Editing a minibinder against hypoxanthine phosphoribosyltransferase

The target is hypoxanthine phosphoribosyltransferase from Mycoplasmoidaceae, a purine salvage enzyme. The site is a helix and its neighbouring loops, where hydrophobic side chains lie among charged ones.

Target sequence: MRIDKHVEKILVTHNKIIKNINKCADWINSKFKNQSVVLIGVLKGCTPFVGHLLPKLKIDLVLDFISVSSYANGVKQDENIKIKNLMVDVKDKNVIIADDVIDSGRTLKALKDMFISYGAKSVTLVTLVDKKEGRKIDFDVDYSCLSLPNEWIVGWGFDIKESFRNLPYIGILKKEYQQ

Starting binder, 94 residues: HRSLEEHLFYAHQQFIQFYDKMTDKQQKEFVQIFRQFFDAARGGKSKSLSSEDAAYIEQKLQEAAESLREGKKSPEEVLKELRALLKRLKELLS

Backbone model:
Amino acid sequence: MRIDKHVEKILVTHNKIIKNINKCADWINSKFKNQSVVLIGVLKGCTPFVGHLLPKLKIDLVLDFISVSSYANGVKQDENIKIKNLMVDVKDKNVIIADDVIDSGRTLKALKDMFISYGAKSVTLVTLVDKKEGRKIDFDVDYSCLSLPNEWIVGWGFDIKESFRNLPYIGILKKEYQQ
Amino acid sequence: HRSLEEHLFYAHQQFIQFYDKMTDKQQKEFVQIFRQFFDAARGGKSKSLSSEDAAYIEQKLQEAAESLREGKKSPEEVLKELRALLKRLKELLS
């Protein structure tokens, strides 16, 4: 398959991504054996991850999605979150939040704490990618499928200005397109 | 006619904007205070809250969020007010 002209190189192929998602599904199935969960995807980057994860889960679940917006008024964008589109009551539920990446950790820590405030019995965080070098706080998720360097990545849900989400791999954006 | 729970969701999101200005201890307390607010609001007794009492709770939540936003009160001062407000809500619902 040809590499998109905006991509410097492929970091992870489609097949390797799927292989690691299968391991994540096994981990979830073991952790929540004979239990039910609310699975919440963080739009839009979660879409291929959740789409491939969902049919591999062998537990009772209810699926929901949220959007997280930034509030720009002098604070860092990833610290100003607003949850949109939550339709499922999470009180006393085992909640799994599935996102595309943990980078600084600030957004996911705030989301976890928000769902605890909402009354969740438990909150488990899973991501497709962990950019451990990008951390700004002492925080980690419960499971990450892939550990990648702190690069501008695109494809498999990852975007630049909404482009490239549908590339069938995770690649590094060429330096001249990194803005 | 917004419900008390709807007002709590709105207020919670306003406060979360200042999460990075709280210590870890303050963040844990904030989470537990709001968990108790939501528990109280979801109880059947919340429907017996007078419109005047509900408006008082809502007004105080808004004022606390604004004071934090404007830098007029520290996170610790606001948490003290939220603790007092939670106690008041539980009294009104008992």

All structures and outcomes here are computed predictions, untested by experiment.

At the start, Phe9, His12 and Ile16 in the binder's first helix and Phe38 in its second cover the target's Met114, Ser117 and Tyr118. Each variant edits the best binder so far, called the template.

What do Gln13→Met, Gln17→Glu, Tyr19→Phe and Phe34→Tyr do? Predicted affinity is far lower, and the variant cannot be placed reliably on the target. In the template, Gln13 hydrogen-bonds to the backbone of target Ile83, and Tyr19 to target Asp113. Methionine and phenylalanine lack the polar groups for those bonds, though no single edit can be blamed.

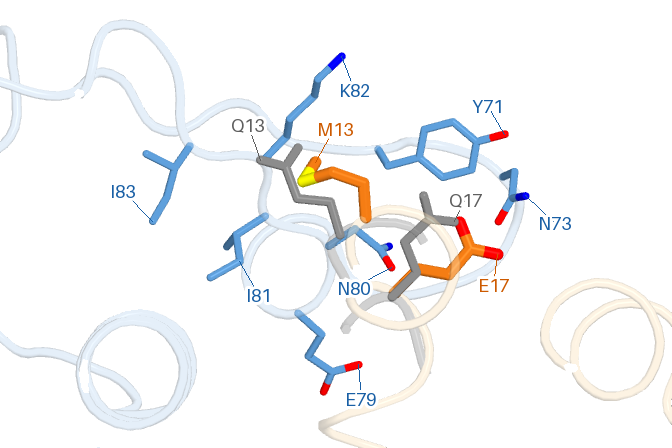
Gln13→Met and Gln17→Glu overlaid on the template's pose near target Glu79 to Ile83, with old side chains gray, new ones orange and target residues blue. In every panel, a dashed line is a polar contact in that particular model; the text goes by what most predictions agree on, which may be fewer bonds.

How does the binder fare with Gln13→Arg, Ile16→Val, Gln32→Met and Phe38→Asn? It comes out far behind in the prediction, with no dependable binding geometry. The template's Ile16 rests on target Met114 and its Phe38 on target Tyr118. A shorter valine and a polar asparagine would plausibly cover that surface less well.

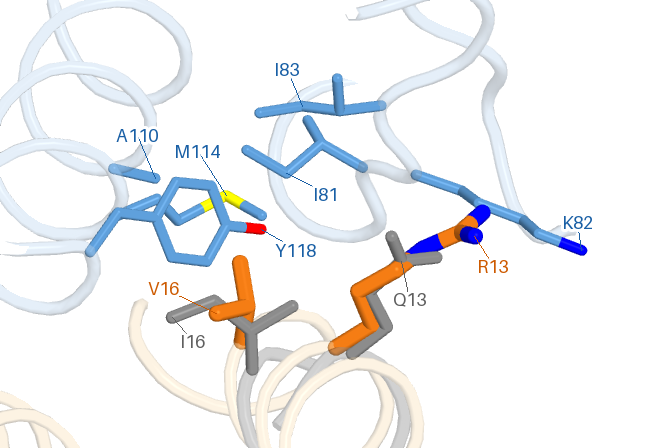
Gln13→Arg and Ile16→Val on the template's pose, near target Ile83 and Met114.

What about Gln17→Gly, Gln27→Asp, Arg35→Gly and Asp39→Arg? Predicted affinity is much lower, and the binder's placement is uncertain. Its Gln27 and Asp39 ordinarily pair with target Lys109 and Lys91. Arginine at 39 could repel Lys91, while glycine at 35 may loosen the second helix.

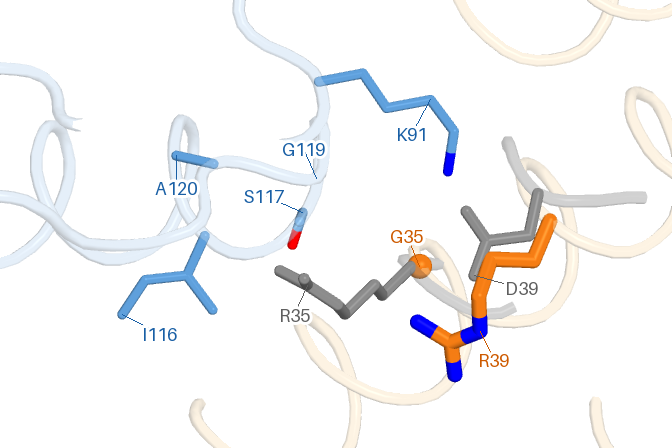
Arg35→Gly and Asp39→Arg on the template's pose, near target Lys91 and Ile116.

Where do Tyr19→Trp, Asp20→Asn, Arg35→Lys and Arg42→Tyr leave the design? Far behind in the prediction, without a trustworthy model of the complex. Both template arginines hydrogen-bond to the target's backbone around the end of its helix, between Ile116 and Ala120. Arginine suits the exposed carbonyls at a helix end, and the replacements may reach them less well.

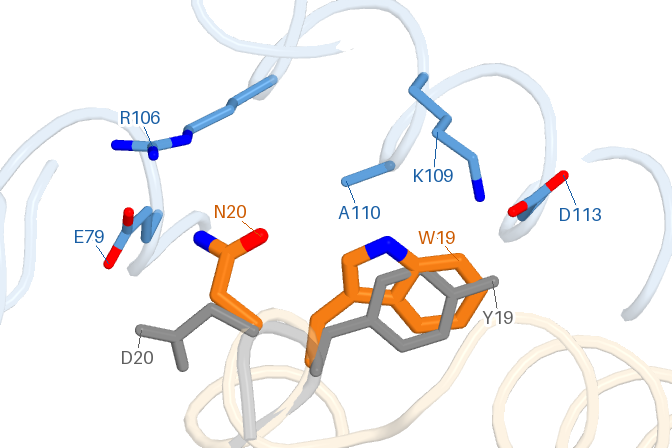
Tyr19→Trp and Asp20→Asn on the template's pose, near target Glu79 and Asp113.

What follows from Gln13→Asn, Asp20→Ser, Arg35→Glu and Phe38→Gln? Predicted affinity is again far lower, and no clear pose emerges. Glutamate would bring negative charge to the target carbonyls that binder Arg35 engages, and glutamine removes the ring lying against target Tyr118. Either could contribute.

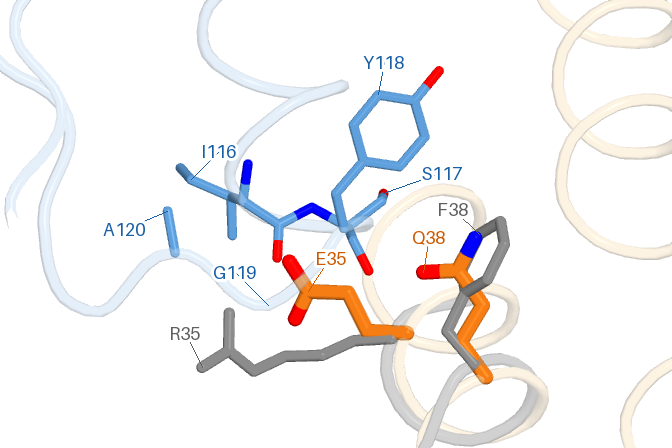
Arg35→Glu and Phe38→Gln on the template's pose, near target Ile116 to Ala120.

How do Gln14→Lys, Phe38→Tyr, Ala54→Lys and Ser94→Ala compare? This variant comes out ahead in the prediction and becomes the template. Of the edited positions, only 38 touches the target steadily: tyrosine keeps a ring against target Tyr118 and adds packing against Ser117. The binder shifts, giving up some packing by His12, Val31 and Arg35 while its Phe9 gains target Ile83, Met87 and Met114. Tyr38 is a plausible cause, but its effect is not isolated.

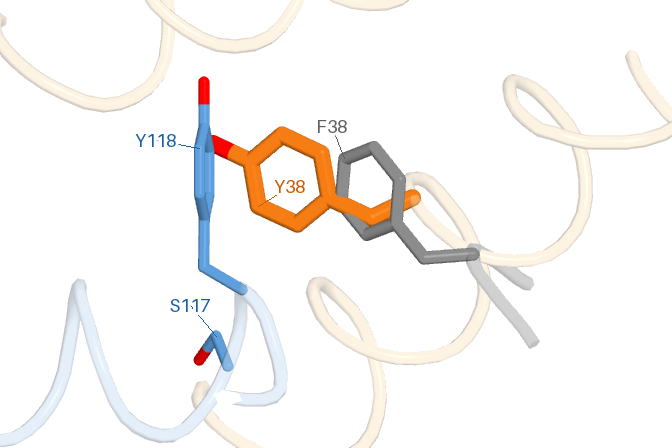
Phe38→Tyr beside target Ser117 and Tyr118.

What happens with His12→Gln, Ile16→Leu, Phe34→Met and Phe37→Leu? Predicted affinity is lower. Binder Gln12 keeps the contact with target Met114 and adds a hydrogen bond to Ser117. However, the pose moves: Leu16 meets only target Ala110, where isoleucine also reaches Val68 and Met114, and binder Phe9 leaves target Met87. Thinner hydrophobic packing in this pose may outweigh the gains, which include a salt bridge from binder Asp39 to target Lys91.

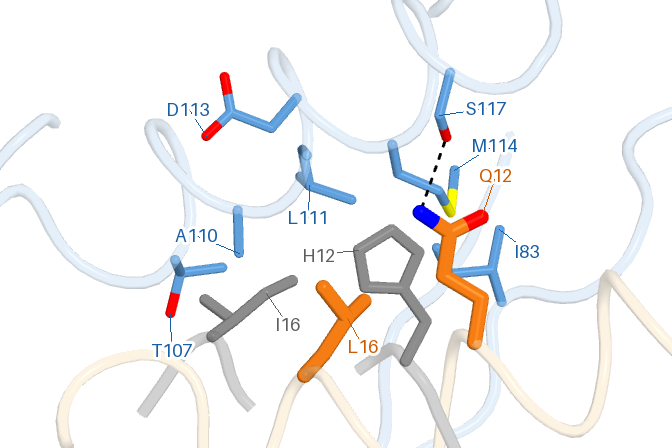
Ile16→Leu and His12→Gln with target Ala110, Met114 and Ser117.

And Glu5→Arg, Phe34→Leu, Tyr38→His and Glu58→Ser? Together they come out far behind in the prediction. The smaller His38 still lies against target Tyr118 but no longer against Ser117. As the binder shifts, its Val31 loses a backbone hydrogen bond to that serine and its Tyr19 leaves target Ala110. A looser hold on the target helix may be responsible, and the Asp39 salt bridge again appears without rescuing the design.

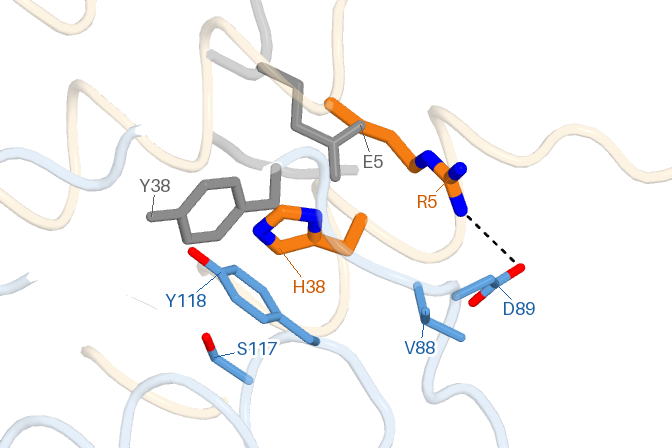
Tyr38→His and Glu5→Arg with target Asp89, Ser117 and Tyr118.

What is the effect of Tyr10→His, Ile16→Pro, Gln27→Trp and Phe34→Lys? Predicted affinity is much lower, with no reliable pose. Proline probably distorts the first helix just where Ile16 meets target Val68, Ala110 and Met114. Tryptophan also lacks the oxygen with which binder Gln27 can accept a hydrogen bond from target Lys109.

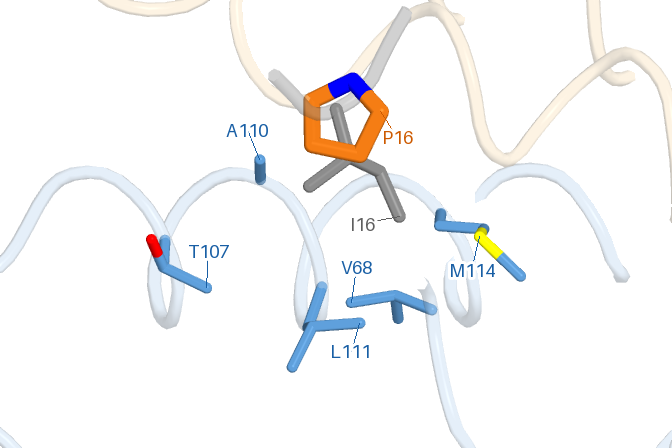
Ile16→Pro on the template's pose, near target Val68, Ala110 and Met114.

What do Gln13→Ala, Pro75→Gly and Lys87→Ala bring? Predicted affinity is higher, and all three are carried forward. Binder Gln13 lies against target Met114, whereas the alanine meets Ile81. A small, nonpolar, helix-favoring residue may suit this hydrophobic spot. The other edits sit in the fifth helix without lasting target contacts, though they could act through the fold.

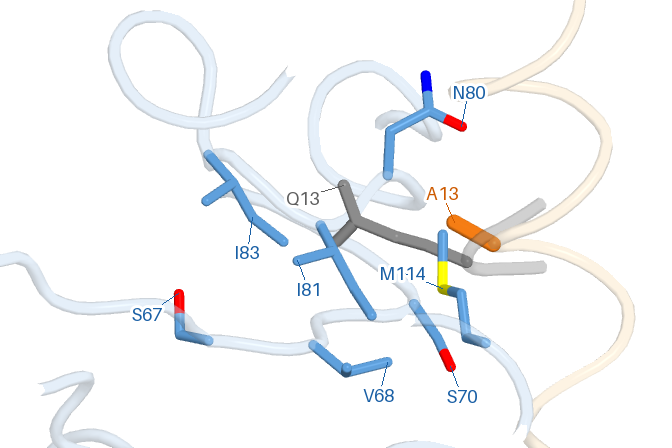
Gln13→Ala with target Ile81, Ile83 and Met114.

How does a variant with Val31→Leu, Tyr38→Ile and Arg42→Tyr do? It comes out far behind in the prediction, and its position on the target is unresolved. Leucine may crowd the place where binder Val31 fits against target Asp113 and Ser117. The other edits remove the ring beside target Tyr118 and the arginine that bonds to its backbone.

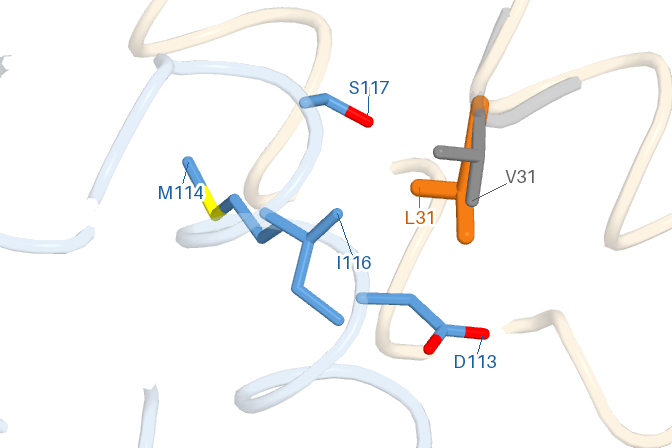
Val31→Leu on the template's pose, near target Asp113 and Ser117.

What comes of Glu5→Met, His12→Tyr, Gln17→Ser and Gln27→Tyr? Predicted affinity is far lower, and the complex is too uncertain to show new contacts. The template's Glu5 and Gln27 hydrogen-bond to target Tyr118 and Lys109, and its His12 rests on Met114. Disturbing those bonds, or pressing a larger ring against Met114, could explain the drop.

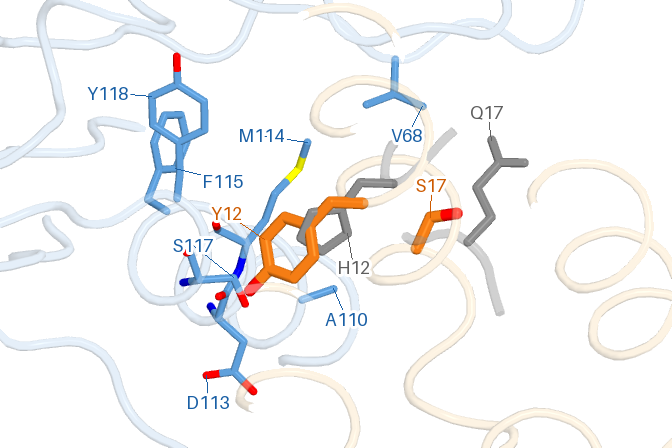
Gln17→Ser and His12→Tyr on the template's pose, near target Val68 and Met114.

Where do Glu6→Gln, Lys25→Ala, Gly43→Thr and Arg88→Glu lead? Predicted affinity is about the same, so the template stays. None of these binder positions holds a steady contact before or after, which may be why they tolerate the edits.

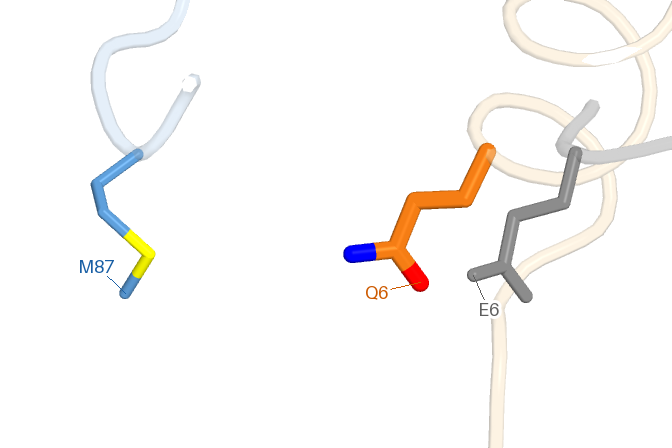
Glu6→Gln with target Met87.

What about Glu5→Thr, Gln17→Tyr, Phe34→Leu and Arg35→Gln? The variant is roughly level in the prediction and is not kept. Binder Tyr17 extends glutamine's contact with target Val68 to Ser69 and Ser70 and bonds to the Val68 backbone, while binder Asp24 gains a salt bridge to target Lys109. In exchange, positions 5 and 35 lose hydrogen bonds to target Tyr118 and Ile116. The gains and losses may cancel.

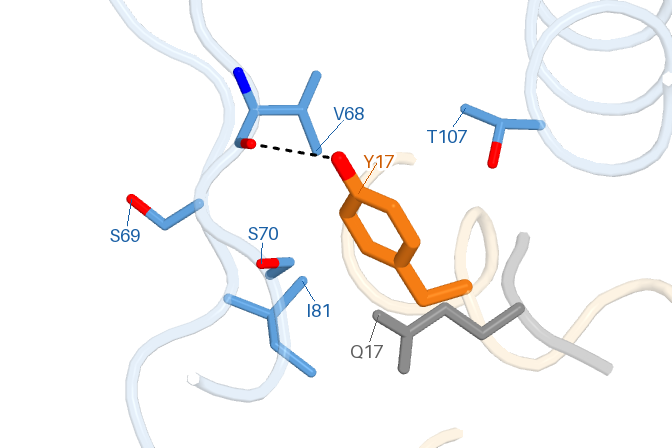
Gln17→Tyr with target Val68, Ser69 and Ser70.

How do Tyr10→Asp, Lys14→Arg, Ile16→Leu and Gly44→Lys fare? They come out ahead in the prediction and enter the template. Binder Leu16 keeps target Ala110, Leu111 and Met114 and exchanges Ile81 for Ile83, while binder Gln17 takes up Ile81. Arg14 trades lysine's salt bridge with target Glu79 for packing against Asn80, and binder Asp10 and Lys44 have no lasting contact. Ile16→Leu also appears in an earlier variant with lower predicted affinity, so its fit probably depends on the surrounding residues.

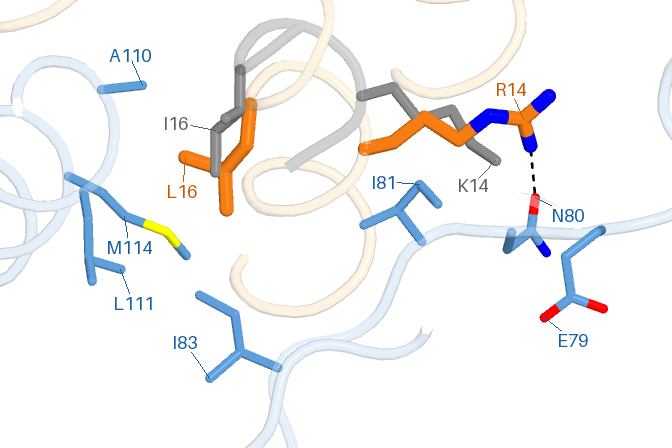
Ile16→Leu and Lys14→Arg with target Asn80, Ile83, Leu111 and Met114.

What do Phe9→Trp, Gln17→Glu, Phe34→Ile and Arg69→Ile do? Predicted affinity is far lower. Binder Trp9 keeps most of phenylalanine's partners, swapping target Leu86 for Phe115, and Glu17 lets go of target Ile81. Binder Ile34 now presses on target Ser117, and Val31 loses its backbone hydrogen bond to that serine. These losses may contribute, but the contacts do not fully explain so large a drop.

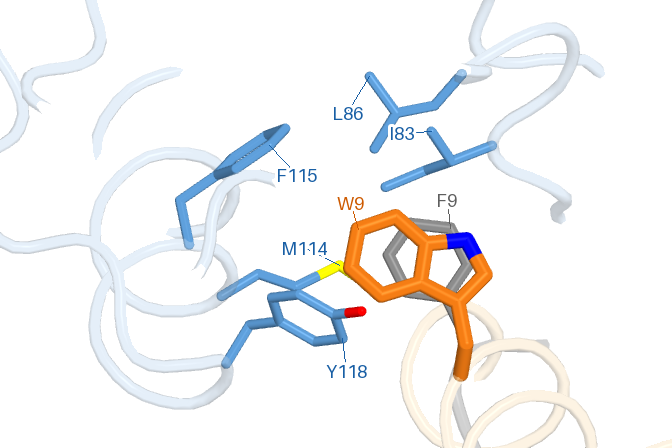
Phe9→Trp with target Ile83, Leu86, Met114, Phe115 and Tyr118.

The best design overall carries Tyr10→Asp, Gln13→Ala, Gln14→Arg, Ile16→Leu, Phe38→Tyr, Gly44→Lys, Ala54→Lys, Pro75→Gly, Lys87→Ala and Ser94→Ala. It comes out far ahead of the start in the prediction, and its interface is modelled with confidence.

Its sequence: HRSLEEHLFDAHARFLQFYDKMTDKQQKEFVQIFRQFYDAARGKKSKSLSSEDKAYIEQKLQEAAESLREGKKSGEEVLKELRALLARLKELLA

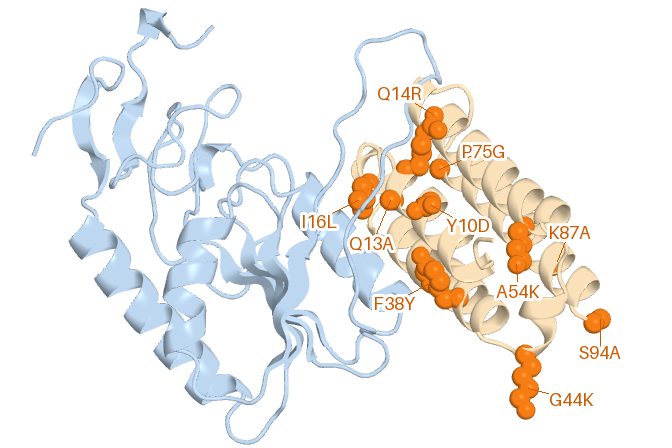
The whole final complex, with the target pale blue, the binder pale orange and side chains that differ from the start as orange spheres.

So what does this target want from a binder? The predictions favor a hydrophobic face on the first helix, with Phe9, a small Ala13 and an aliphatic residue at 16, joined by His12, covering target Ile83, Leu86, Ala110, Leu111 and Met114. On the second helix they favor tyrosine at 38 against target Ser117 and Tyr118, and a compact Val31 whose backbone bonds to Ser117. Polar binder residues line the rim: Glu5 pairs with target Tyr118, Tyr19 with Asp113, Asp20 with Arg106 and Gln27 with Lys109, while Arg35 and Arg42 reach the backbone at the end of the target helix.

Because the edits come in groups, the cautions are tentative. The predictions disfavor variants with proline at binder position 16, a smaller or nonaromatic residue at 38, glutamate at 17, a bulky ring at 27 or tyrosine at 42, as well as poses that break the bond between binder Val31 and target Ser117.